Side-chain swaps in a minibinder for methyltransferase H

The target was ribosomal RNA large subunit methyltransferase H from Desulfovibrionaceae.

Target sequence: MKPVRLLVVGAAKAPWFRDAAAHYLMALRRYLPAEEVVVRDGKASEAARRKTEEGKALLGKIGARDFLVVLDEGGTSLTSRALAGRLRTMVEDPGRSPSFVVGGAFGLSPEVLARADMTLALGPGTLPHELARVVLYEQLYRAAAINAGAPYHH

Starting binder, 69 residues: MSNLEIIKKLAEKGKKYPEQAKLFVELYKFIIKLLANLDSSDLPEEEKEEDKKYYEEVIKIFDEALKEQ

Co-folded model of the target and the binder:
């Protein structure tokens, strides 16, 4: 089956942040096939142009059959159980490939937002982009564990 | 490894790397805000209670890590 794709902008720079994201990605992979796809930060000095460069790179990785979830603070908030239900539906759909997108420092271009099939909020308010990857991977791991019927220890 | 054990290890690593302490604090603040917003949300009560218990335990792990420098 096609993996869940995790599309992110830029390499993780801080060792703690990088290790945390890698740890949760490994934990998620115990439940479902998942792969990380990293596109480079935009080079332009102007924020709008950087978002456009990054958006083009992201869209170049996204196929017509992708079910695209973008992270945005204005998106839908879900409980862990509700996210687990949505994730199960996505991975069980033979016609679609689930892809999650985390933007760079300046957010996502209008073109990426327009392509989105779903917009997800990880929580209330703005989360620094270098932490959004870690939080997303943790929430997907927890959702996958719920779907597998695994106990999630407090 | 349980989800809580993973979070605990992440909190310990944040403590070890002073230049990364800001990111550790930002994550802690985000989780506190998420928990507060959950209390006031319209979401299903049983699911909110499950998430509340989870995030309360995560906050305790962060509290311990911040106390131990």
């Amino acid at each position: 089956m096609k993996p869940v794709r995790l599309l992110v902008v830029g390499a993780a720079k801080a060792p703690w942040f990088r290790d945390a994201a890698a740890h949760y990605l490994m934990a998620l992979r115990r439940y479902l096939p998942a792969e990380e796809v990293v596109v480079r930060d935009g080079k332009a000095s102007e924020a709008a142009r950087r978002k456009t460069e990054e958006g083009k790179a992201l869209l170049g990785k996204i196929g017509a059959r992708d079910f695209l979830v973008v992270l945005d603070e204005g998106g839908t908030s879900l409980t862990s159980r509700a996210l687990a239900g949505r994730l199960r539906t996505m991975v069980e759909d033979p016609g679609r490939s689930p892809s999650f997108v985390v933007g760079g420092a300046f957010g996502l271009s209008p073109e990426v937002l327009a392509r989105a099939d779903m917009t997800l909020a990880l929580g209330p308010g703005t989360l620094p982009h270098e932490l959004a990857r870690v939080v997303l991977y943790e929430q997907l791991y927890r959702a996958a564990a719920i779907n597998a019927g695994a106990p999630y220890h407090h | 490894m349980s989800n809580l054990e993973i979070i605990k290890k992440l909190a310990e690593k944040g403590k070890k790397y002073p230049e990364q302490a800001k990111l550790f604090v930002e994550l802690y603040k985000f989780i506190i805000k998420l928990l507060a917003n959950l209390d006031s949300s319209d979401l299903p009560e049983e699911e909110k209670e499950e998430d509340k218990k989870y995030y309360e335990e995560v906050i305790k792990i962060f509290d311990e890590a911040l106390k131990e420098q």

All structures and binding effects here were computed, not measured, and may be mistaken.

In round 1, K13L in the binder was expected to lower affinity for the target. In the first helix, lysine had rested against target W16 and formed a salt bridge with target D19. Leucine cannot pair with that charge, but the variant had no reliable pose in which to trace the cause.

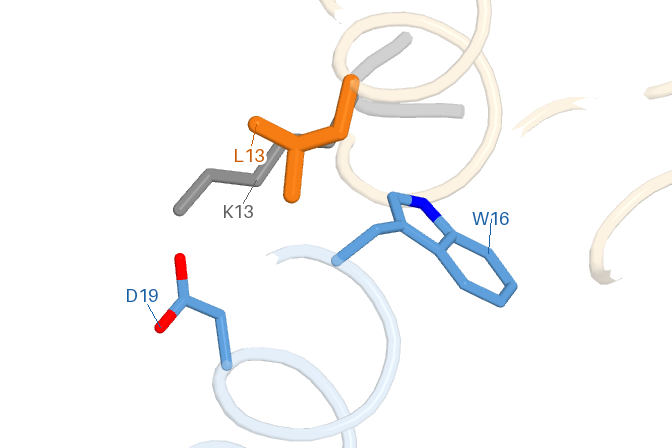
K13L overlaid on the earlier design's pose near target W16 and D19, with the old side chain gray, the new one orange and target residues blue. These views use one predicted model apiece and draw its polar contacts as dashes; the discussion ignores those that don't recur across predictions.

The predicted binding call for E47D in round 2 was a gain. The shorter acid in the third helix still touched target T79 and R81 but gave up a hydrogen bond to T79, so the contacts did not explain the improvement. D47 entered the parent sequence.

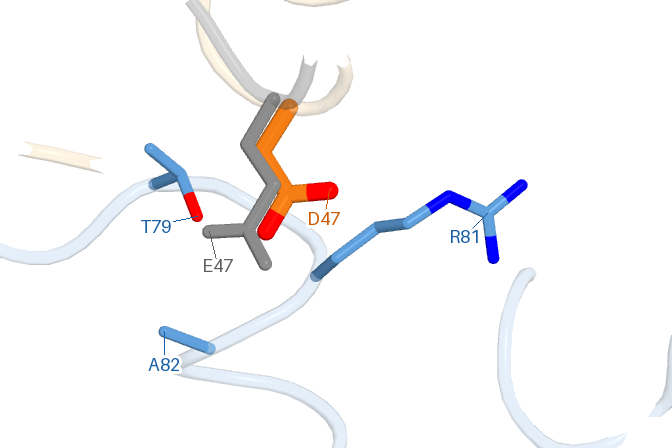
E47D beside target T79, R81 and A82.

With L23I in round 3, the complex was predicted to form less readily. This second-helix leucine had lain against target F17, P128 and L131. Isoleucine branches closer to the backbone and may have fitted less well, though no dependable pose emerged to show it.

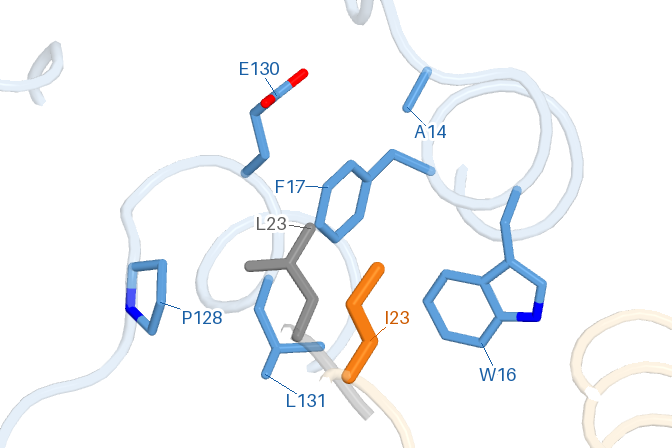
L23I near target F17, P128 and L131.

The bottom line on I31K in round 4 was greatly improved predicted binding. Isoleucine, in the second helix, had made no lasting target contact, whereas lysine hydrogen-bonded to the backbone of target L122. The pose shifted: binder Q20 gained a hydrogen bond to the backbone of target F17, binder K9 reached target H23, and binder N3 traded its bonds to target Y24 and E138 for a backbone bond with Y141. A long, flexible donor probably suited the loop's available carbonyl, though the shift may have contributed too. K31 joined the parent sequence.

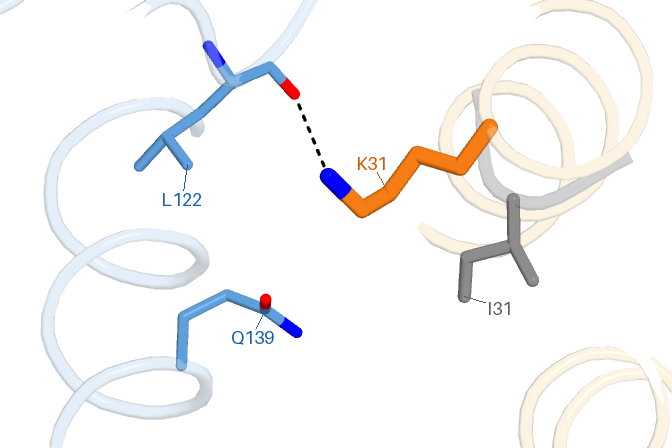
I31K near target L122 and Q139, with the old binder overlaid on the new pose.

In round 5, L10W+Q20L+K31M was expected to lower affinity sharply. Tryptophan kept the first-helix leucine's contacts around target W16 and added D19. Leucine at binder position 20 lost the hydrogen bonds to the backbone of target W16 and F17, methionine lost the bond to target L122, and the pose moved. Removing those polar anchors was a plausible cause, but no swap could be blamed individually.

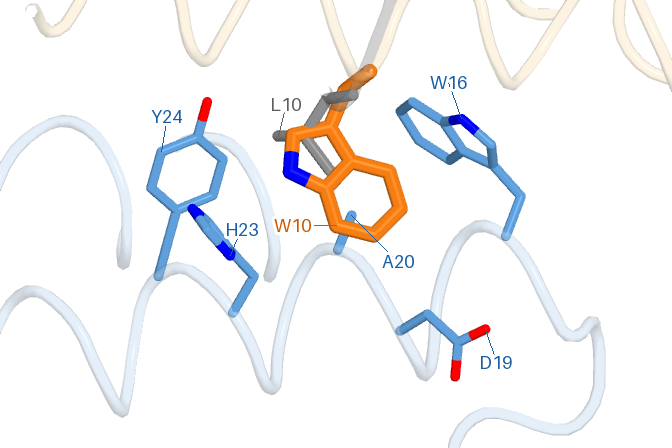
L10W among target W16, D19, A20, H23 and Y24.

The computed call for L23F in round 6 was a large loss. Phenylalanine touched target L131 in place of F17, and binder K9 left target H23. Together with L23I, this suggested a site sensitive to shape, where being hydrophobic was not enough.

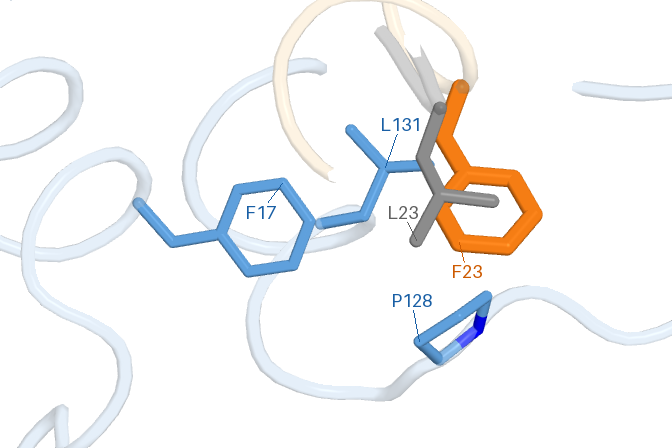
L23F near target F17, P128 and L131.

After I6N in round 7, the modelled complex formed less readily. The first-helix isoleucine had nestled against target Y24 and Y141. Asparagine hydrogen-bonded to target H23 and Y141 instead, while binder N3, K9 and L10 each lost an interaction. The new bonds apparently did not repay the loss of nonpolar cover over the tyrosines.

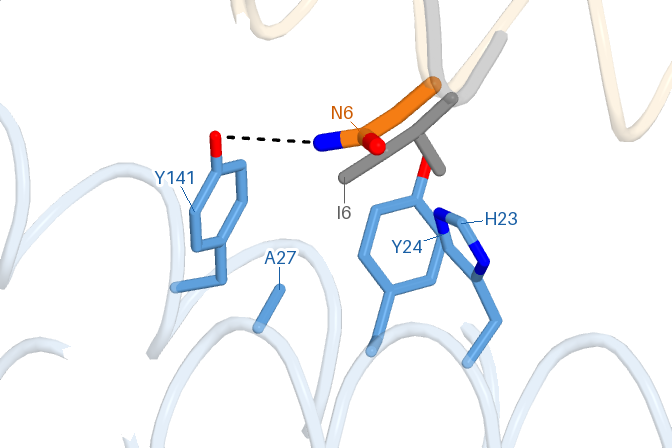
I6N beside target H23, Y24 and Y141.

Round 8 tested Q20E, and the bottom line was predicted binding essentially unaffected. Early in the second helix, glutamate still touched target A14, W16 and F17, but glutamine's hydrogen bonds to the target backbone disappeared. Those bonds therefore seemed dispensable when a polar side chain of the same shape remained. The parent sequence kept Q20.

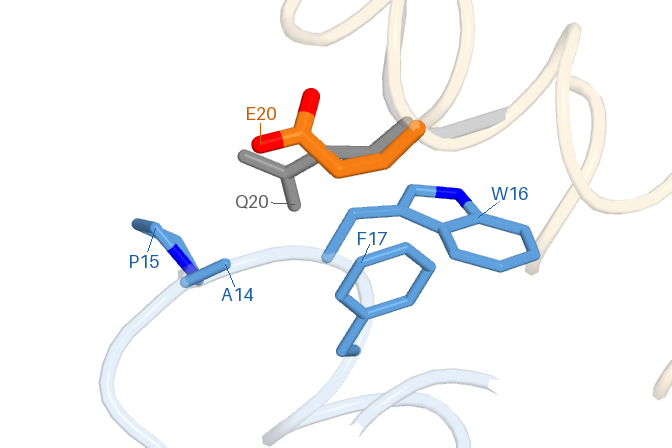
Q20E beside target A14, P15, W16 and F17.

In round 9, Q20I was expected to lower affinity. Isoleucine touched target W16 and F17 but lost A14 along with the backbone bonds, and binder A21 came off target W16. Since glutamate had been tolerated without those bonds, the branched, nonpolar side chain was the likelier problem.

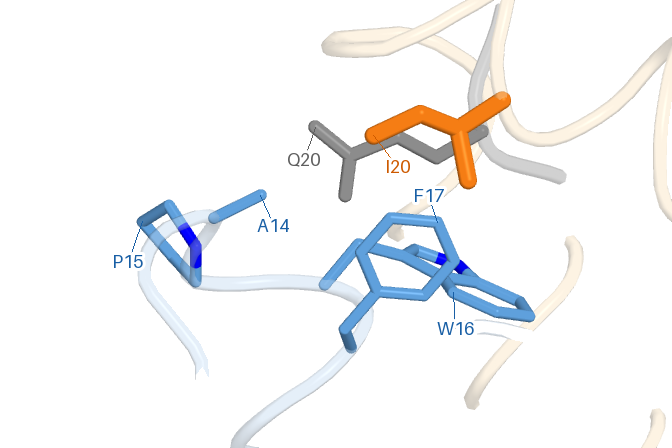
Q20I beside target A14, P15, W16 and F17.

The predicted call for Y17H in round 10 was no real change. From the loop between the binder's first two helices, histidine lay against target P15 and W16 as tyrosine had, suggesting that either flat ring would serve. The swap was not kept in this round.

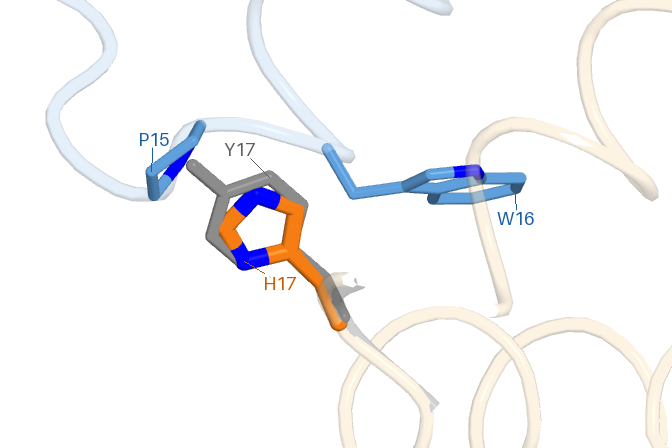
Y17H next to target P15 and W16.

With Y17V in round 11, the complex was predicted to form far less readily. Valine lost target P15 and only grazed W16, and binder Q20 lost its bonds to the target backbone. Set against histidine, this pointed to a need for a ring's reach and flat face.

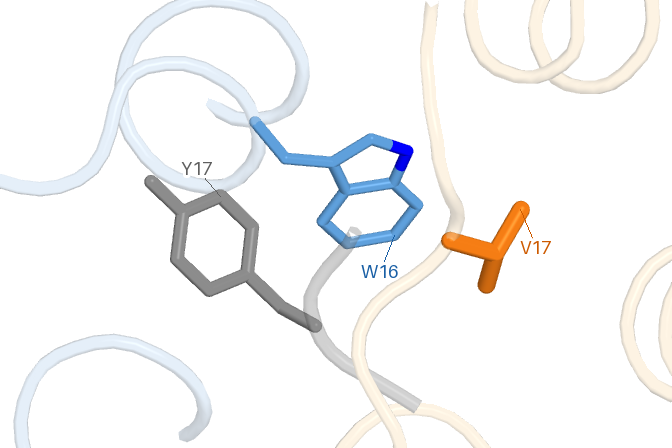
Y17V near target W16, with the old binder overlaid on the new pose.

For L43I in round 12, the bottom line was about the same predicted binding. Leucine, in the loop before the third helix, had rested on target L78 and T79, while isoleucine merely brushed T79. Either this contact mattered little or gains elsewhere offset it, including a salt bridge from binder K13 to target D19. L43 stayed.

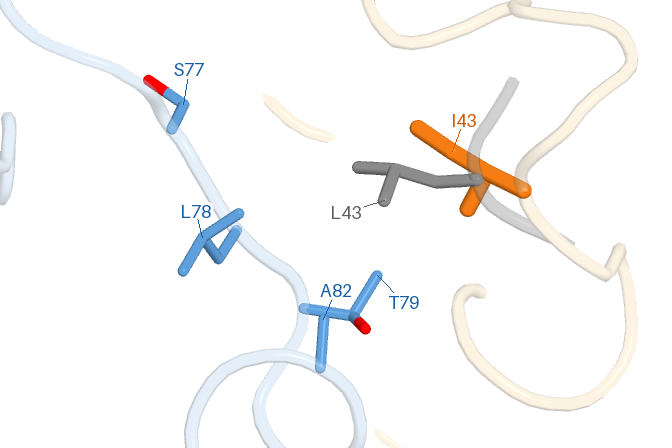
L43I near target S77, L78 and T79.

In round 13, Q20M was expected to lower affinity. Methionine covered target A14, P15, W16 and F17 but made no hydrogen bonds. With both isoleucine and methionine faring worse than glutamate, the position seemed to prefer a polar tip to more nonpolar contact.

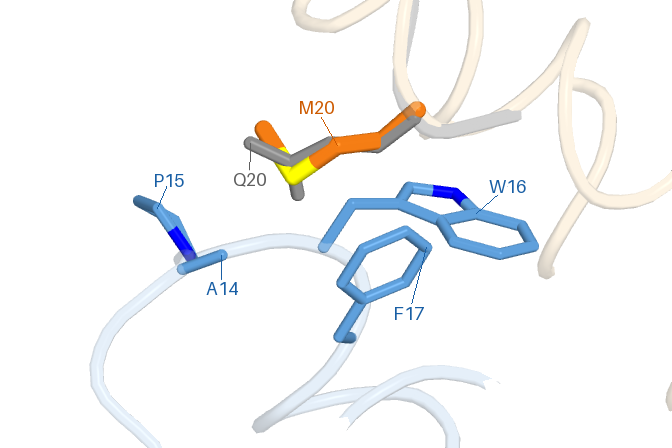
Q20M beside target A14, P15, W16 and F17.

The computed call for F24T+L43A+D51P in round 14 was a large loss, and no trustworthy pose was found. Binder F24 had sat among target W16, L131 and V134, and binder L43 against target L78 and T79. Binder D51 had hydrogen-bonded to target S80 and formed a salt bridge with R142. The swaps shrank both nonpolar side chains and replaced the acid with a proline liable to disrupt the third helix, so their effects could not be separated.

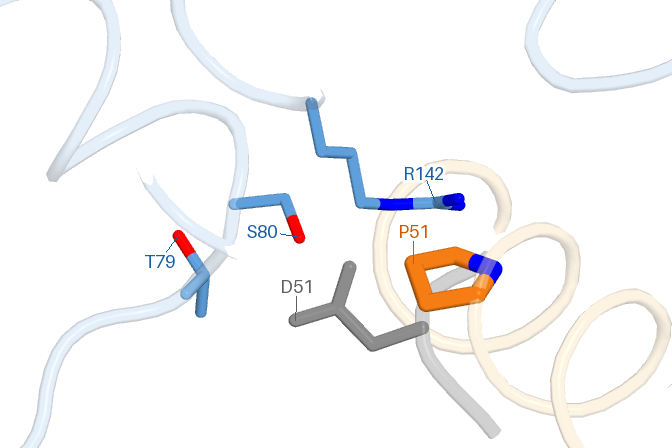
D51P near target T79, S80 and R142.

With Y17H+L27F+F30Q in round 15, the complex was predicted to form more readily. Histidine again preserved the contacts with target P15 and W16. In the second helix, F27 kept target L127 and V135, left L131 and reached L122 and G123. Q30 retained target P124 but released G123, and binder L34 settled against both. Y17H alone had been neutral, so closer packing along this target loop was a reasonable explanation, though neither L27F nor F30Q was isolated. All three swaps entered the parent sequence.

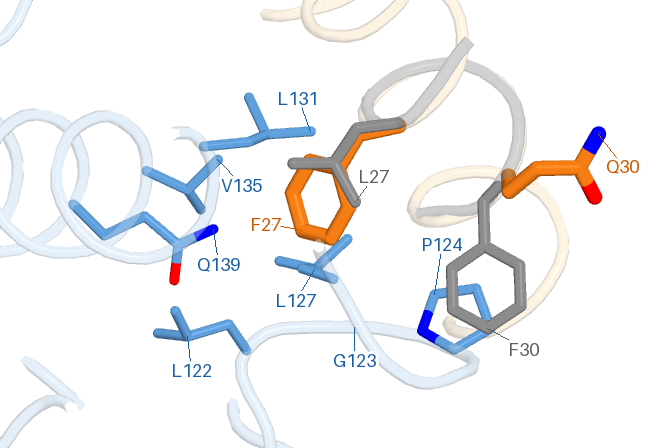
L27F and F30Q near target L122, G123, P124, L127 and V135.

The bottom line on L34R in round 16 was predicted binding little affected. Arginine, further along the second helix, kept target P124 but lost G123 and found no salt bridge. Its nonpolar stem may have stood in for leucine. It was not adopted.

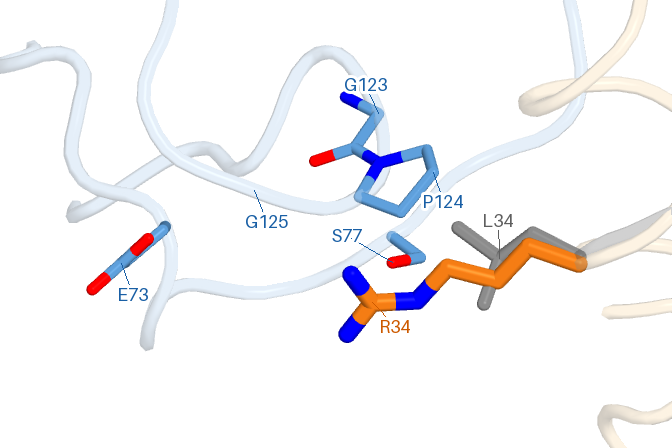
L34R near target E73, G123 and P124.

In round 17, L23E was expected to leave affinity about intact. Glutamate touched target F17 just as leucine did. Although the parent sequence had changed since isoleucine and phenylalanine were tried, this fitted the idea that shape mattered here more than hydrophobicity. L23 was retained.

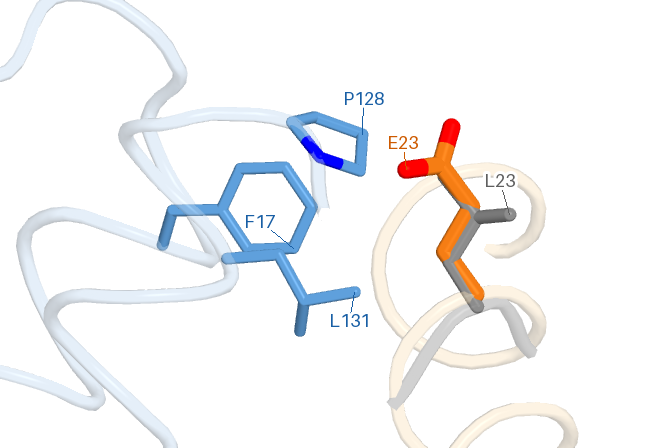
L23E near target F17, P128 and L131.

The predicted call for N37Q in round 18 was no appreciable change. Neither amide held a lasting target contact from this spot late in the second helix, so the extra length apparently had nothing to act on. N37 remained.

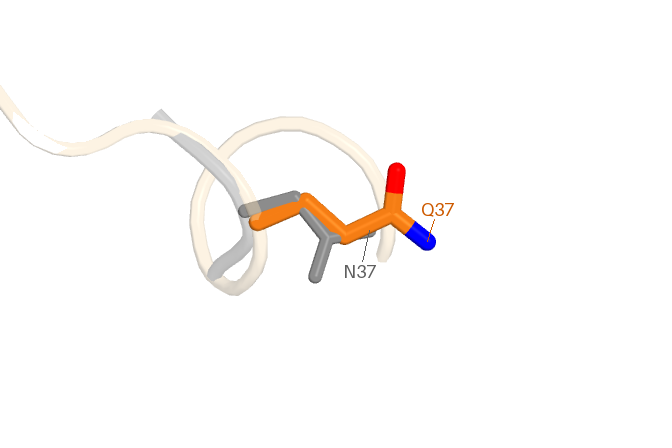
N37Q, with no target residue close enough to draw.

After F24M+L34R+E50D in round 19, the modelled complex formed less readily. Methionine still touched target W16, L131 and V134, and arginine again kept only P124. In the third helix, aspartate preserved the salt bridge to target R81 but no longer lay against it. L34R alone had been neutral, which cast suspicion on the lost ring or the shortened acid without distinguishing them.

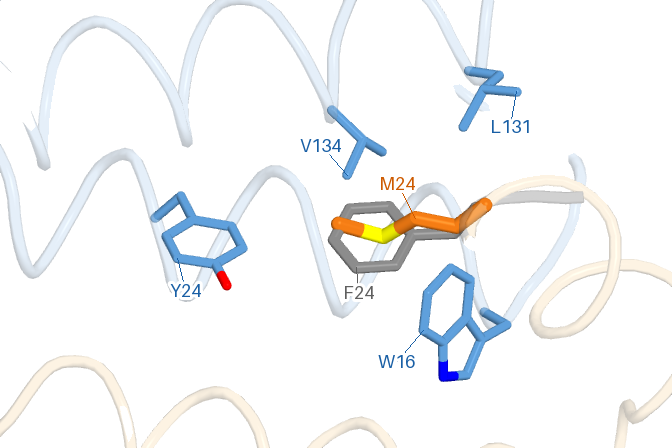
F24M among target W16, Y24, L131 and V134.

The best design was the parent sequence from round 15, carrying Y17H+L27F+F30Q+I31K+E47D. It had a confidently modelled interface and was predicted to bind far better than the starting binder.

Final sequence: MSNLEIIKKLAEKGKKHPEQAKLFVEFYKQKIKLLANLDSSDLPEEDKEEDKKYYEEVIKIFDEALKEQ

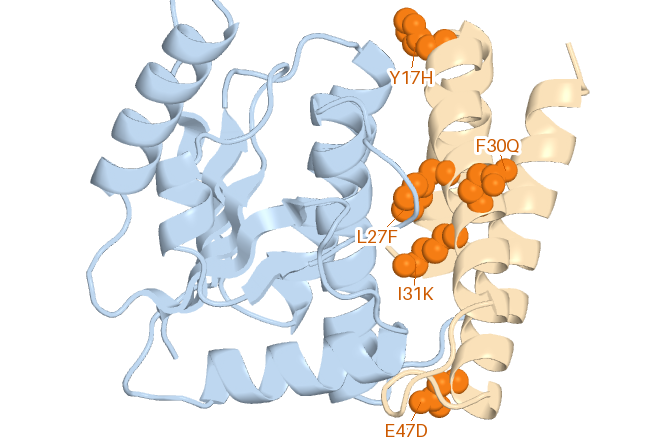
The whole final complex, with the target pale blue, the binder pale orange and side chains that differ from the start as orange spheres.

The predictions favored a binder that surrounded target W16 and its neighbors, with a flat ring at binder position 17, glutamine or glutamate at 20, and a nonpolar side chain at 6 against target Y24 and Y141. Binder L10 and F24 also covered W16, though they were only changed in combinations. Along target L122 to P124, the clearest preference was for lysine at binder position 31, bonding to the backbone, with F27 and Q30 supported as part of a group. Near target T79 to R81, aspartate was favored over glutamate at binder position 47, while binder E50 and D51 paired with target R81 and R142.

Binder positions 34, 37 and 43 tolerated the single swaps tried. The predictions argued against valine at binder position 17, isoleucine or methionine at 20, isoleucine or phenylalanine at 23, asparagine at 6 and leucine in place of K13.